The target is sodium/calcium exchanger regulatory protein 1-like 3 from Pleocyemata, or possibly a single domain of it. The site is a helix rich in methionine and isoleucine, together with nearby loops, forming a hydrophobic patch accompanied by basic side chains.

The target sequence is: MVQFNGTYKMEKNENLEALLEVMEVGMIMRKIALMTKPKVEVKVDDDDTWTIITHGLRRTVTWKFSLGEEKEFTSLDGNKFKASFTLEGDKLIRHNNGGNEAQLDFVREFTDYGIIQHITHRPTGTKCTRTFKRV

The starting design, a helical minibinder of 93 residues, is: ESIIEALEDFIDFIEYLLDNKTDDEIYEIFQTEDFKDVVDEVAKMLAENGNEEGKDELIKVANKPPGKSEAFKHLKEILKVLLEVLKEVKKKQ

Structure prediction before any mutation:
């Protein structure tokens, strides 16, 4: 049984700095990102509406969506992107449709422990794993 | 990446820590190589931009070893230095 609803805290990054390098993020912000442990809140309502709130360095962003719905969202860095989300078992898959993150694949795998976020930069094949603990 | 952008990013990070972290958590951040790398890179950028005094002040305040219970106060001292340096750099632009 997979539990989506909850509050999750960043615990561990694997290969995040390499991902940020290929995305051309400056050295100062790369190091700051490694030291930042964002908090994420997930709620799925009775009508299957998802709400994901991410508390980052400079801002909190709220994403609200139904599965399969294409919408415009604001990322933590303030940029806009268009995406839809699908659910395959315990994996919430983000399908980007343009914007700054169009070259990234995102999969959020829900487990009893928390969330494992898998990120791939398609042009270089660089992969990053971000693990959040259920709190 | 300009020195102004670097200073503003570092200031934003420090303000985030002051707003969201305990003394124990801030002390742990001080011990990381990533924090030391940020300090060293900002200091290097200041020197390269002709601000040797700003570099020296930043290194001096950032390299003081705080006690665990004084980590929050120490971070405020670093913030004060960074804000003064940012103001000085902006005046020269």
């Amino acid at each position: 049984m997979v539990q989506f609803n909850g509050t999750y805290k960043m615990e561990k990054n694997e290969n995040l700095e390499a991902l940020l390098e290929v995305m051309e993020v400056g050295m100062i912000m790369r190091k700051i990102a490694l030291m930042t442990k964002p908090k994420v809140e997930v709620k799925v309502d009775d009508d299957d509406t998802w709400t994901i709130i991410t508390h980052g360095l400079r801002r909190t962003v709220t994403w609200k969506f139904s599965l399969g719905e294409e919408k415009e969202f604001t990322s933590l860095d303030g940029n806009k992107f268009k995406a839809s989300f699908t659910l395959e078992g315990d994996k919430l898959i983000r399908h980007n449709n343009g914007g700054n993150e169009a070259q990234l694949d995102f999969v959020r795998e829900f487990t009893d422990y928390g969330i494992i976020q898998h990120i791939t930069h398609r042009p270089t094949g660089t992969k990053c794993t971000r693990t959040f603990k259920r709190v | 990446e300009s020195i102004i952008e670097a200073l503003e990013d570092f200031i934003d990070f420090i303000e985030y820590l002051l707003d969201n972290k305990t003394d124990d958590e801030i002390y742990e951040i001080f011990q990381t190589e990533d924090f030391k790398d940020v300090v060293d890179e900002v200091a290097k950028m200041l020197a390269e931009n002709g601000n040797e005094e700003g570099k020296d002040e930043l290194i001096k305040v950032a390299n003081k070893p705080p006690g665990k219970s004084e980590a929050f106060k120490h971070l405020k001292e670093i913030l004060k230095v960074l804000l003064e340096v940012l103001k000085e750099v902006k005046k020269k632009q």

Every structure and binding effect here is computed, and none is measured.

In the starting model, binder helix 1 sets Phe13 against target Ile32, Met35 and Leu57, while its Asp9 and Asp12 form salt bridges with target Arg58. Binder helix 3 lies along the target helix, with Phe35 on target Met35 and with Asp34 and Asp37 paired to target Lys31. Each step makes one or two swaps in the parent, meaning the best design so far, and is judged against it.

Applied to the starting design, A6S and D12S together are predicted to be binding-neutral. Both sit in helix 1, where residue 6 only grazes target Ile28 as either alanine or serine. Ser12 trades the salt bridge to target Arg58 for a hydrogen bond and also rests against Leu57, which may compensate. Elsewhere, binder Glu1 leaves target Gly26 and Ile28, and binder Val38 leaves Ile28 too. The parent stays.

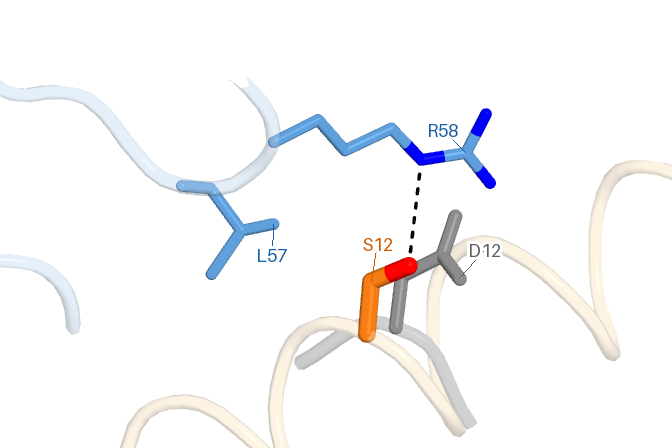
The D12S swap beside target Leu57 and Arg58, with the old side chain in gray, the new one in orange and target residues in blue. Dashes in these pictures mark polar contacts in a single prediction; the description keeps to bonds found in a majority of the models.

In the next step, the variant with F10L and F13M is predicted to lose a great deal of affinity. On helix 1, Leu10 brushes target Ile32 as the phenylalanine did, and Met13 still meets target Ile32, Met35 and Leu57, although binder Ile29 comes off Met35. Removing two rings may loosen the packing, but this pair cannot tell us which matters. Neither swap is kept.

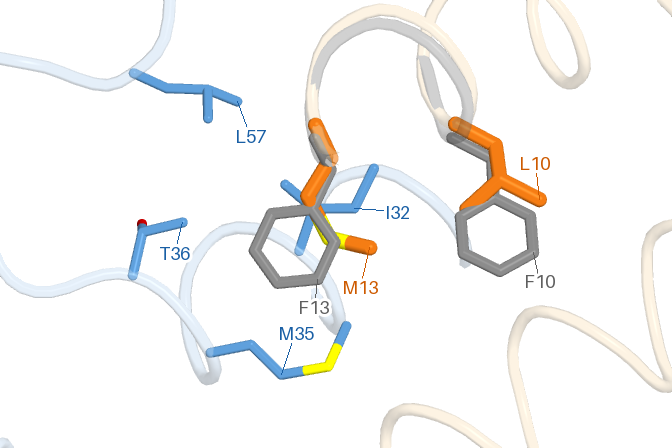
The F13M and F10L swaps with target Ile32, Met35, Thr36 and Leu57.

With F35V in helix 3, binding is expected to fall sharply relative to the parent. Valine still reaches target Met35, but binder Ile29 loses that methionine and binder Asp34 loses target Leu34. My reading is that the large ring supports the packing around it in a way a short, branched side chain cannot. Phe35 stays.

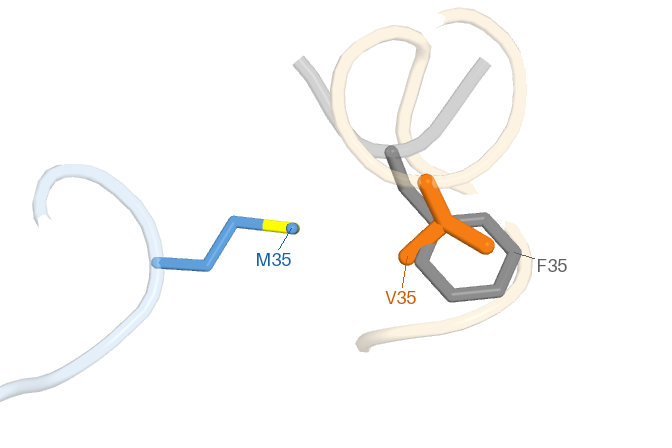
The binder's F35V swap next to target Met35.

E8K, in helix 1, is likely a wash. The glutamate only skims target Arg58, and the lysine finds no lasting partner. The position seems peripheral enough to tolerate a charge reversal, and the parent is unchanged.

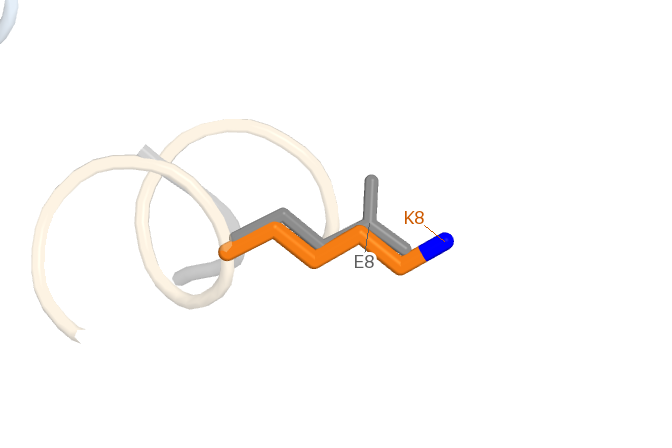
The E8K swap, with no target residue near enough to draw.

Made together in the parent, F10H and V38F strongly disfavor predicted binding. Beforehand, Phe10 on helix 1 lightly touches target Ile32, and Val38 on helix 3 lies against target Ile28 and Lys31. Afterward the binder cannot be placed reliably, so there are no new contacts to read. Either polarity at 10 or bulk at 38 could be responsible, and both swaps are dropped.

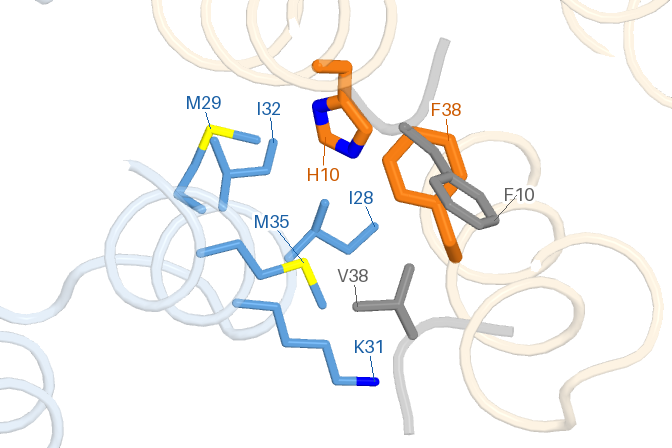
The V38F and F10H swaps with target Ile28, Met29, Lys31, Ile32 and Met35.

The variant with F13M alone is computed to lose much of the parent's affinity. Methionine keeps target Ile32 and Met35 but misses Leu57, while binder Ile29 slips off target Met35 and binder Glu1 off target Gly26. This swap is therefore enough for a large loss without F10L. Since the earlier pair fares badly even with Leu57 in contact, I suspect the flexible chain simply fills this space less well than the ring. The parent keeps Phe13.

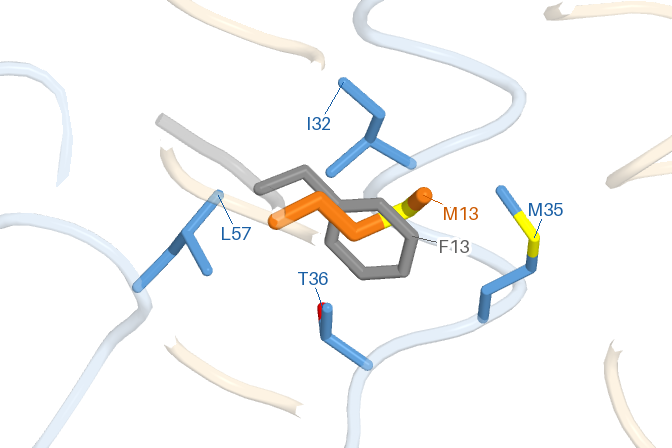
The F13M swap among target Ile32, Met35, Thr36 and Leu57.

Once D12Q is introduced, binding is expected to stay level with the parent. Glutamine remains against target Arg58 and replaces the salt bridge with a hydrogen bond, much as serine does. A negative charge appears dispensable here, but with nothing gained, Asp12 stays.

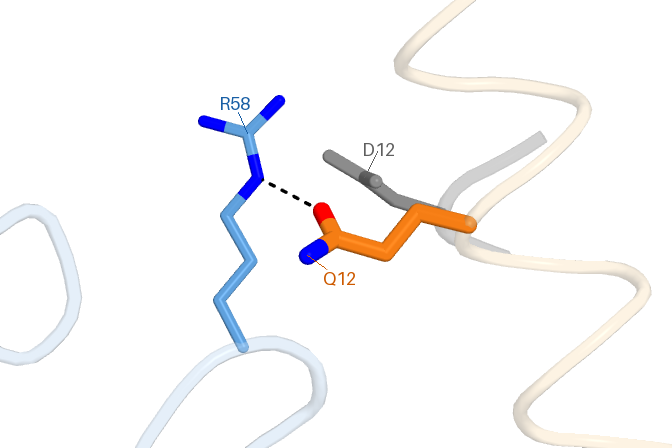
The D12Q swap beside target Arg58.

D12F likely makes little difference. The ring gives up the salt bridge and lies against target Leu57 and Arg58, so nonpolar contact may be making up for the lost pairing. Position 12 evidently accepts quite different side chains, and the parent again stands.

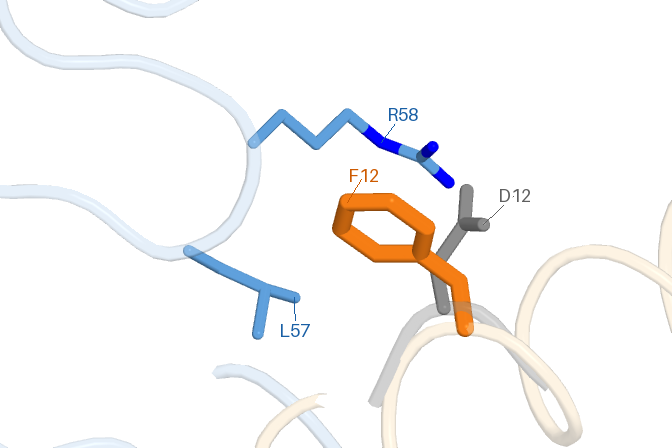
The D12F swap with target Leu57 and Arg58.

Applied to the parent, E1A with F13L is neutral for modelled binding. At the binder's N terminus, Ala1 lets go of target Gly26 and Ile28. Leu13 holds target Ile32 and Met35 but not Leu57, which binder Asp12 picks up, and binder Tyr16 gains a hydrogen bond to the backbone of target Lys37. Binder Ile29 and Val38 lose target Met35 and Ile28, respectively. Leucine thus has the same partners as methionine in the lone F13M swap, yet this variant fares much better. Its shape, the new contacts or the accompanying E1A might explain that. Neither swap is carried forward.

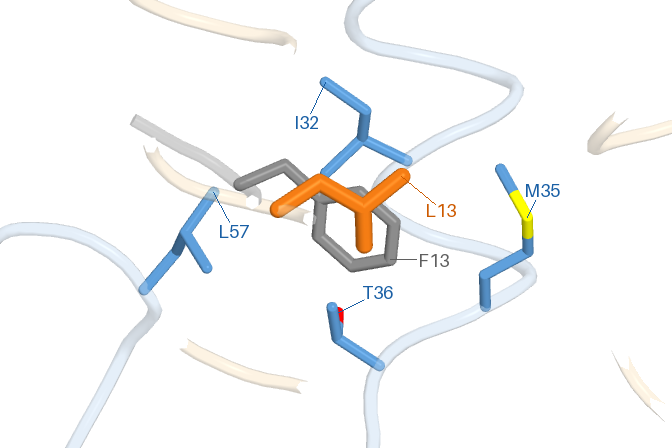
The F13L swap with target Ile32, Met35, Thr36 and Leu57.

The F10H variant is predicted to suffer a large drop in affinity. Again no dependable bound arrangement emerges, this time without V38F. Phe10 makes only glancing contact with target Ile32, which hardly accounts for so large an effect. It may instead support the binder's own hydrophobic packing, where a polar histidine would sit poorly. Phe10 is retained.

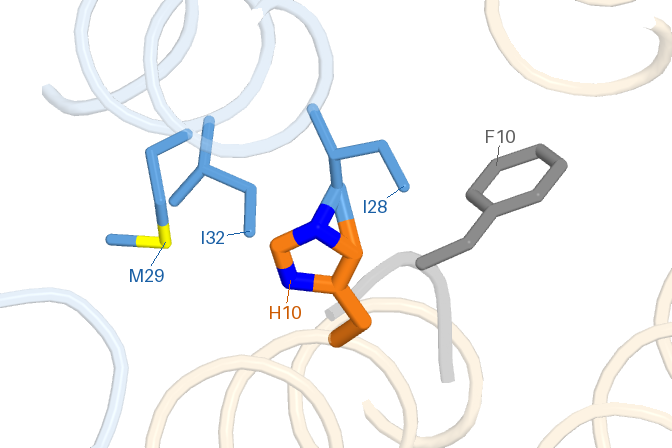
The F10H swap near target Ile28, Met29 and Ile32.

With D9L in helix 1, binding is expected to increase relative to the parent. The aspartate touches target Met29 and pairs with Arg58. Leucine forfeits the salt bridge but stays against both residues and extends to target Ile28 and Ile32, while binder Glu1 gains a hydrogen bond to the Ile28 backbone. Covering this greasy surface with a hydrocarbon is probably worth more than holding a carboxylate beside it. This design becomes the parent.

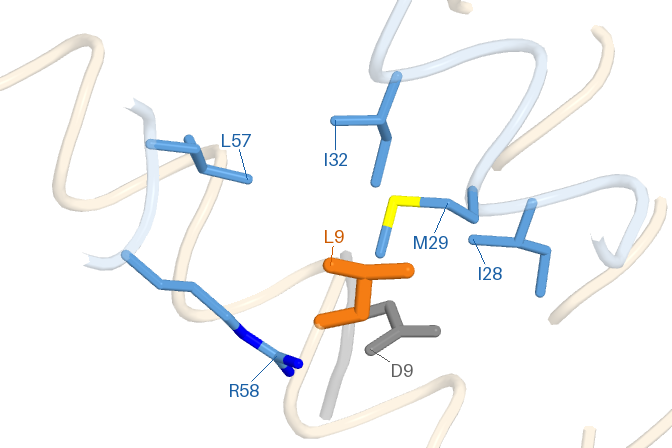
The D9L swap with target Ile28, Met29, Ile32, Leu57 and Arg58.

D34N, in helix 3, is likely a wash against this new parent. Asparagine keeps the aspartate's contacts with target Lys31, Leu34 and Met35, minus the salt bridge to Lys31. Binder Asp37 still pairs with that lysine, which may explain the tolerance. The swap is not adopted at this step.

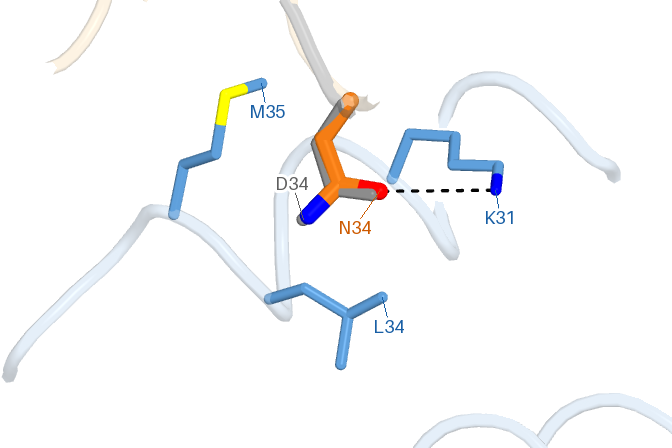
The D34N swap beside target Lys31, Leu34 and Met35.

Applied together to the parent, K21E and D34N are predicted to favor binding. In the loop after helix 1, Lys21 has no stable partner on the target, whereas Glu21 forms a salt bridge with target Lys9. Asn34 keeps its packing and now hydrogen-bonds to target Lys31 in place of the salt bridge. Binder Glu1 loses its contact with target Gly26 and its hydrogen bond to Ile28. Because D34N alone is neutral, the new charge pair is the likelier source of the gain, though the swaps may cooperate. Both join Leu9 in the parent.

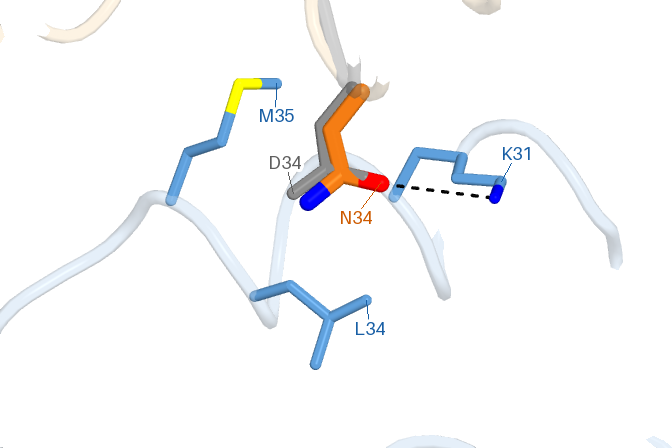
The D34N swap, as made in this pair, with target Lys31, Leu34 and Met35.

The D24K variant is expected to keep the parent's affinity. Neither aspartate nor lysine at this helix 2 position engages the target persistently, so the charge reversal presumably goes unnoticed at the interface. Asp24 stays.

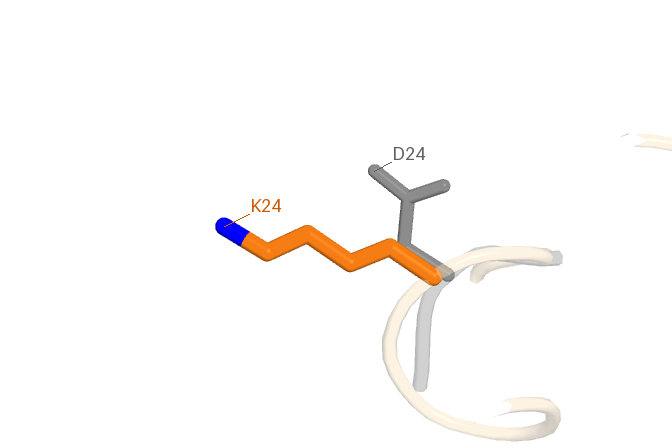
The D24K swap, with no target residue within drawing range.

With K90R, computed binding holds level with the parent. This exchanges one basic side chain for another in helix 5, and neither makes a sustained contact with the target. The swap is left behind.

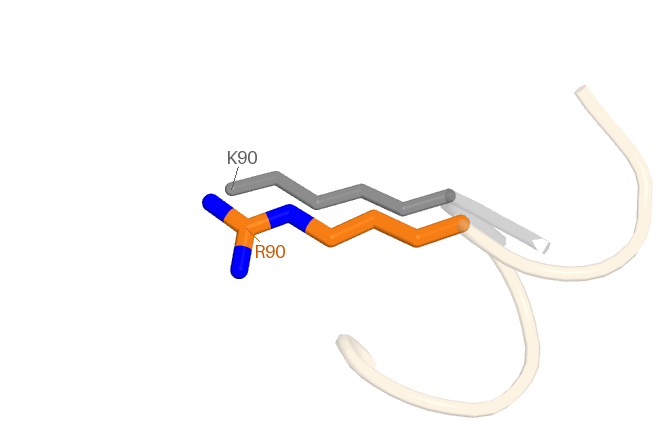
The K90R swap, with no target residue close enough to show.

E21N with F35S is likely a setback. Asn21 loses the loop's salt bridge to target Lys9, and Ser35, though still touching target Met35, offers it a small polar group in place of a broad nonpolar face. Earlier steps make either a plausible cause, and this one does not separate them. The parent keeps Glu21 and Phe35.

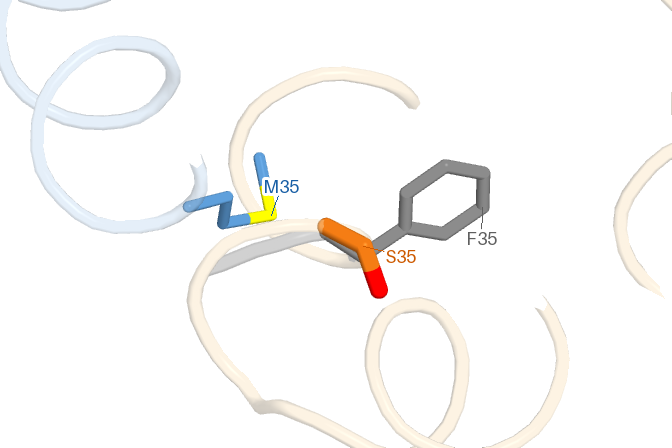
The binder's F35S swap beside target Met35.

Applied to the parent, A6G leaves predicted binding about where it was. Glycine, like alanine, sits at the fringe of target Ile28. Binder Glu1 settles against target Gly26 and Ile28 and recovers its hydrogen bond to the Ile28 backbone, while binder Leu9 loses target Ile32. These shifts may offset each other, and Ala6 stays.

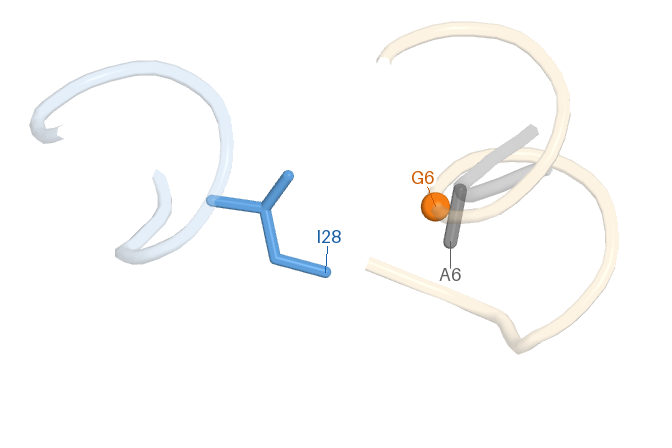
The A6G swap near target Ile28.

The best design overall carries D9L, K21E and D34N. It is predicted to bind better than the starting design, and its interface is modelled with confidence.

Its sequence is: ESIIEALELFIDFIEYLLDNETDDEIYEIFQTENFKDVVDEVAKMLAENGNEEGKDELIKVANKPPGKSEAFKHLKEILKVLLEVLKEVKKKQ

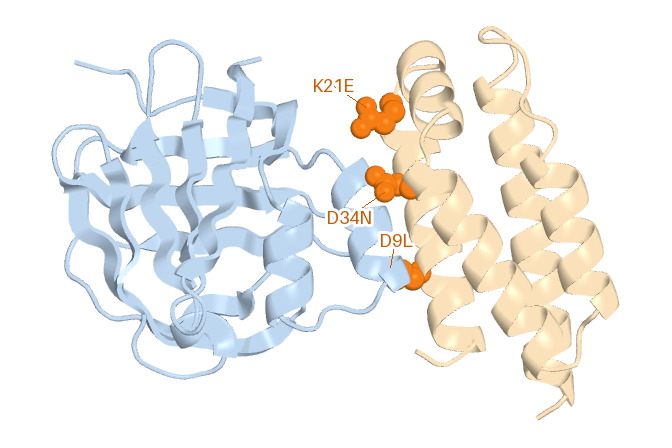
The whole final complex, with the target in pale blue, the binder in pale orange and the side chains changed by D9L, K21E and D34N as orange spheres.

For this target, the predictions favor a hydrophobic center with polar and acidic partners for the basic residues around it. Binder position 9 does better with leucine than aspartate, covering target Ile28, Met29 and Ile32. Position 13 suits phenylalanine against target Ile32, Met35 and Leu57, with leucine tolerated at least alongside E1A. Phenylalanine is also favored at binder position 35, against target Met35, and at position 10, despite its slight direct contact. Binder Tyr16, never varied, extends the interface over target Thr36 and Leu57 and bonds to the backbone of Lys37.

Around that center, the favored design has glutamate at 21 facing target Lys9, and asparagine at 34 with aspartate at 37 facing target Lys31. Position 12 can meet target Arg58 with an acidic, neutral polar or aromatic side chain, and the swaps tried at binder positions 6, 8, 24 and 90 make little predicted difference. The predictions argue against methionine at 13, histidine at 10 and small side chains at 35, and they show that a replacement can keep touching the same target residues and still give a poorer design.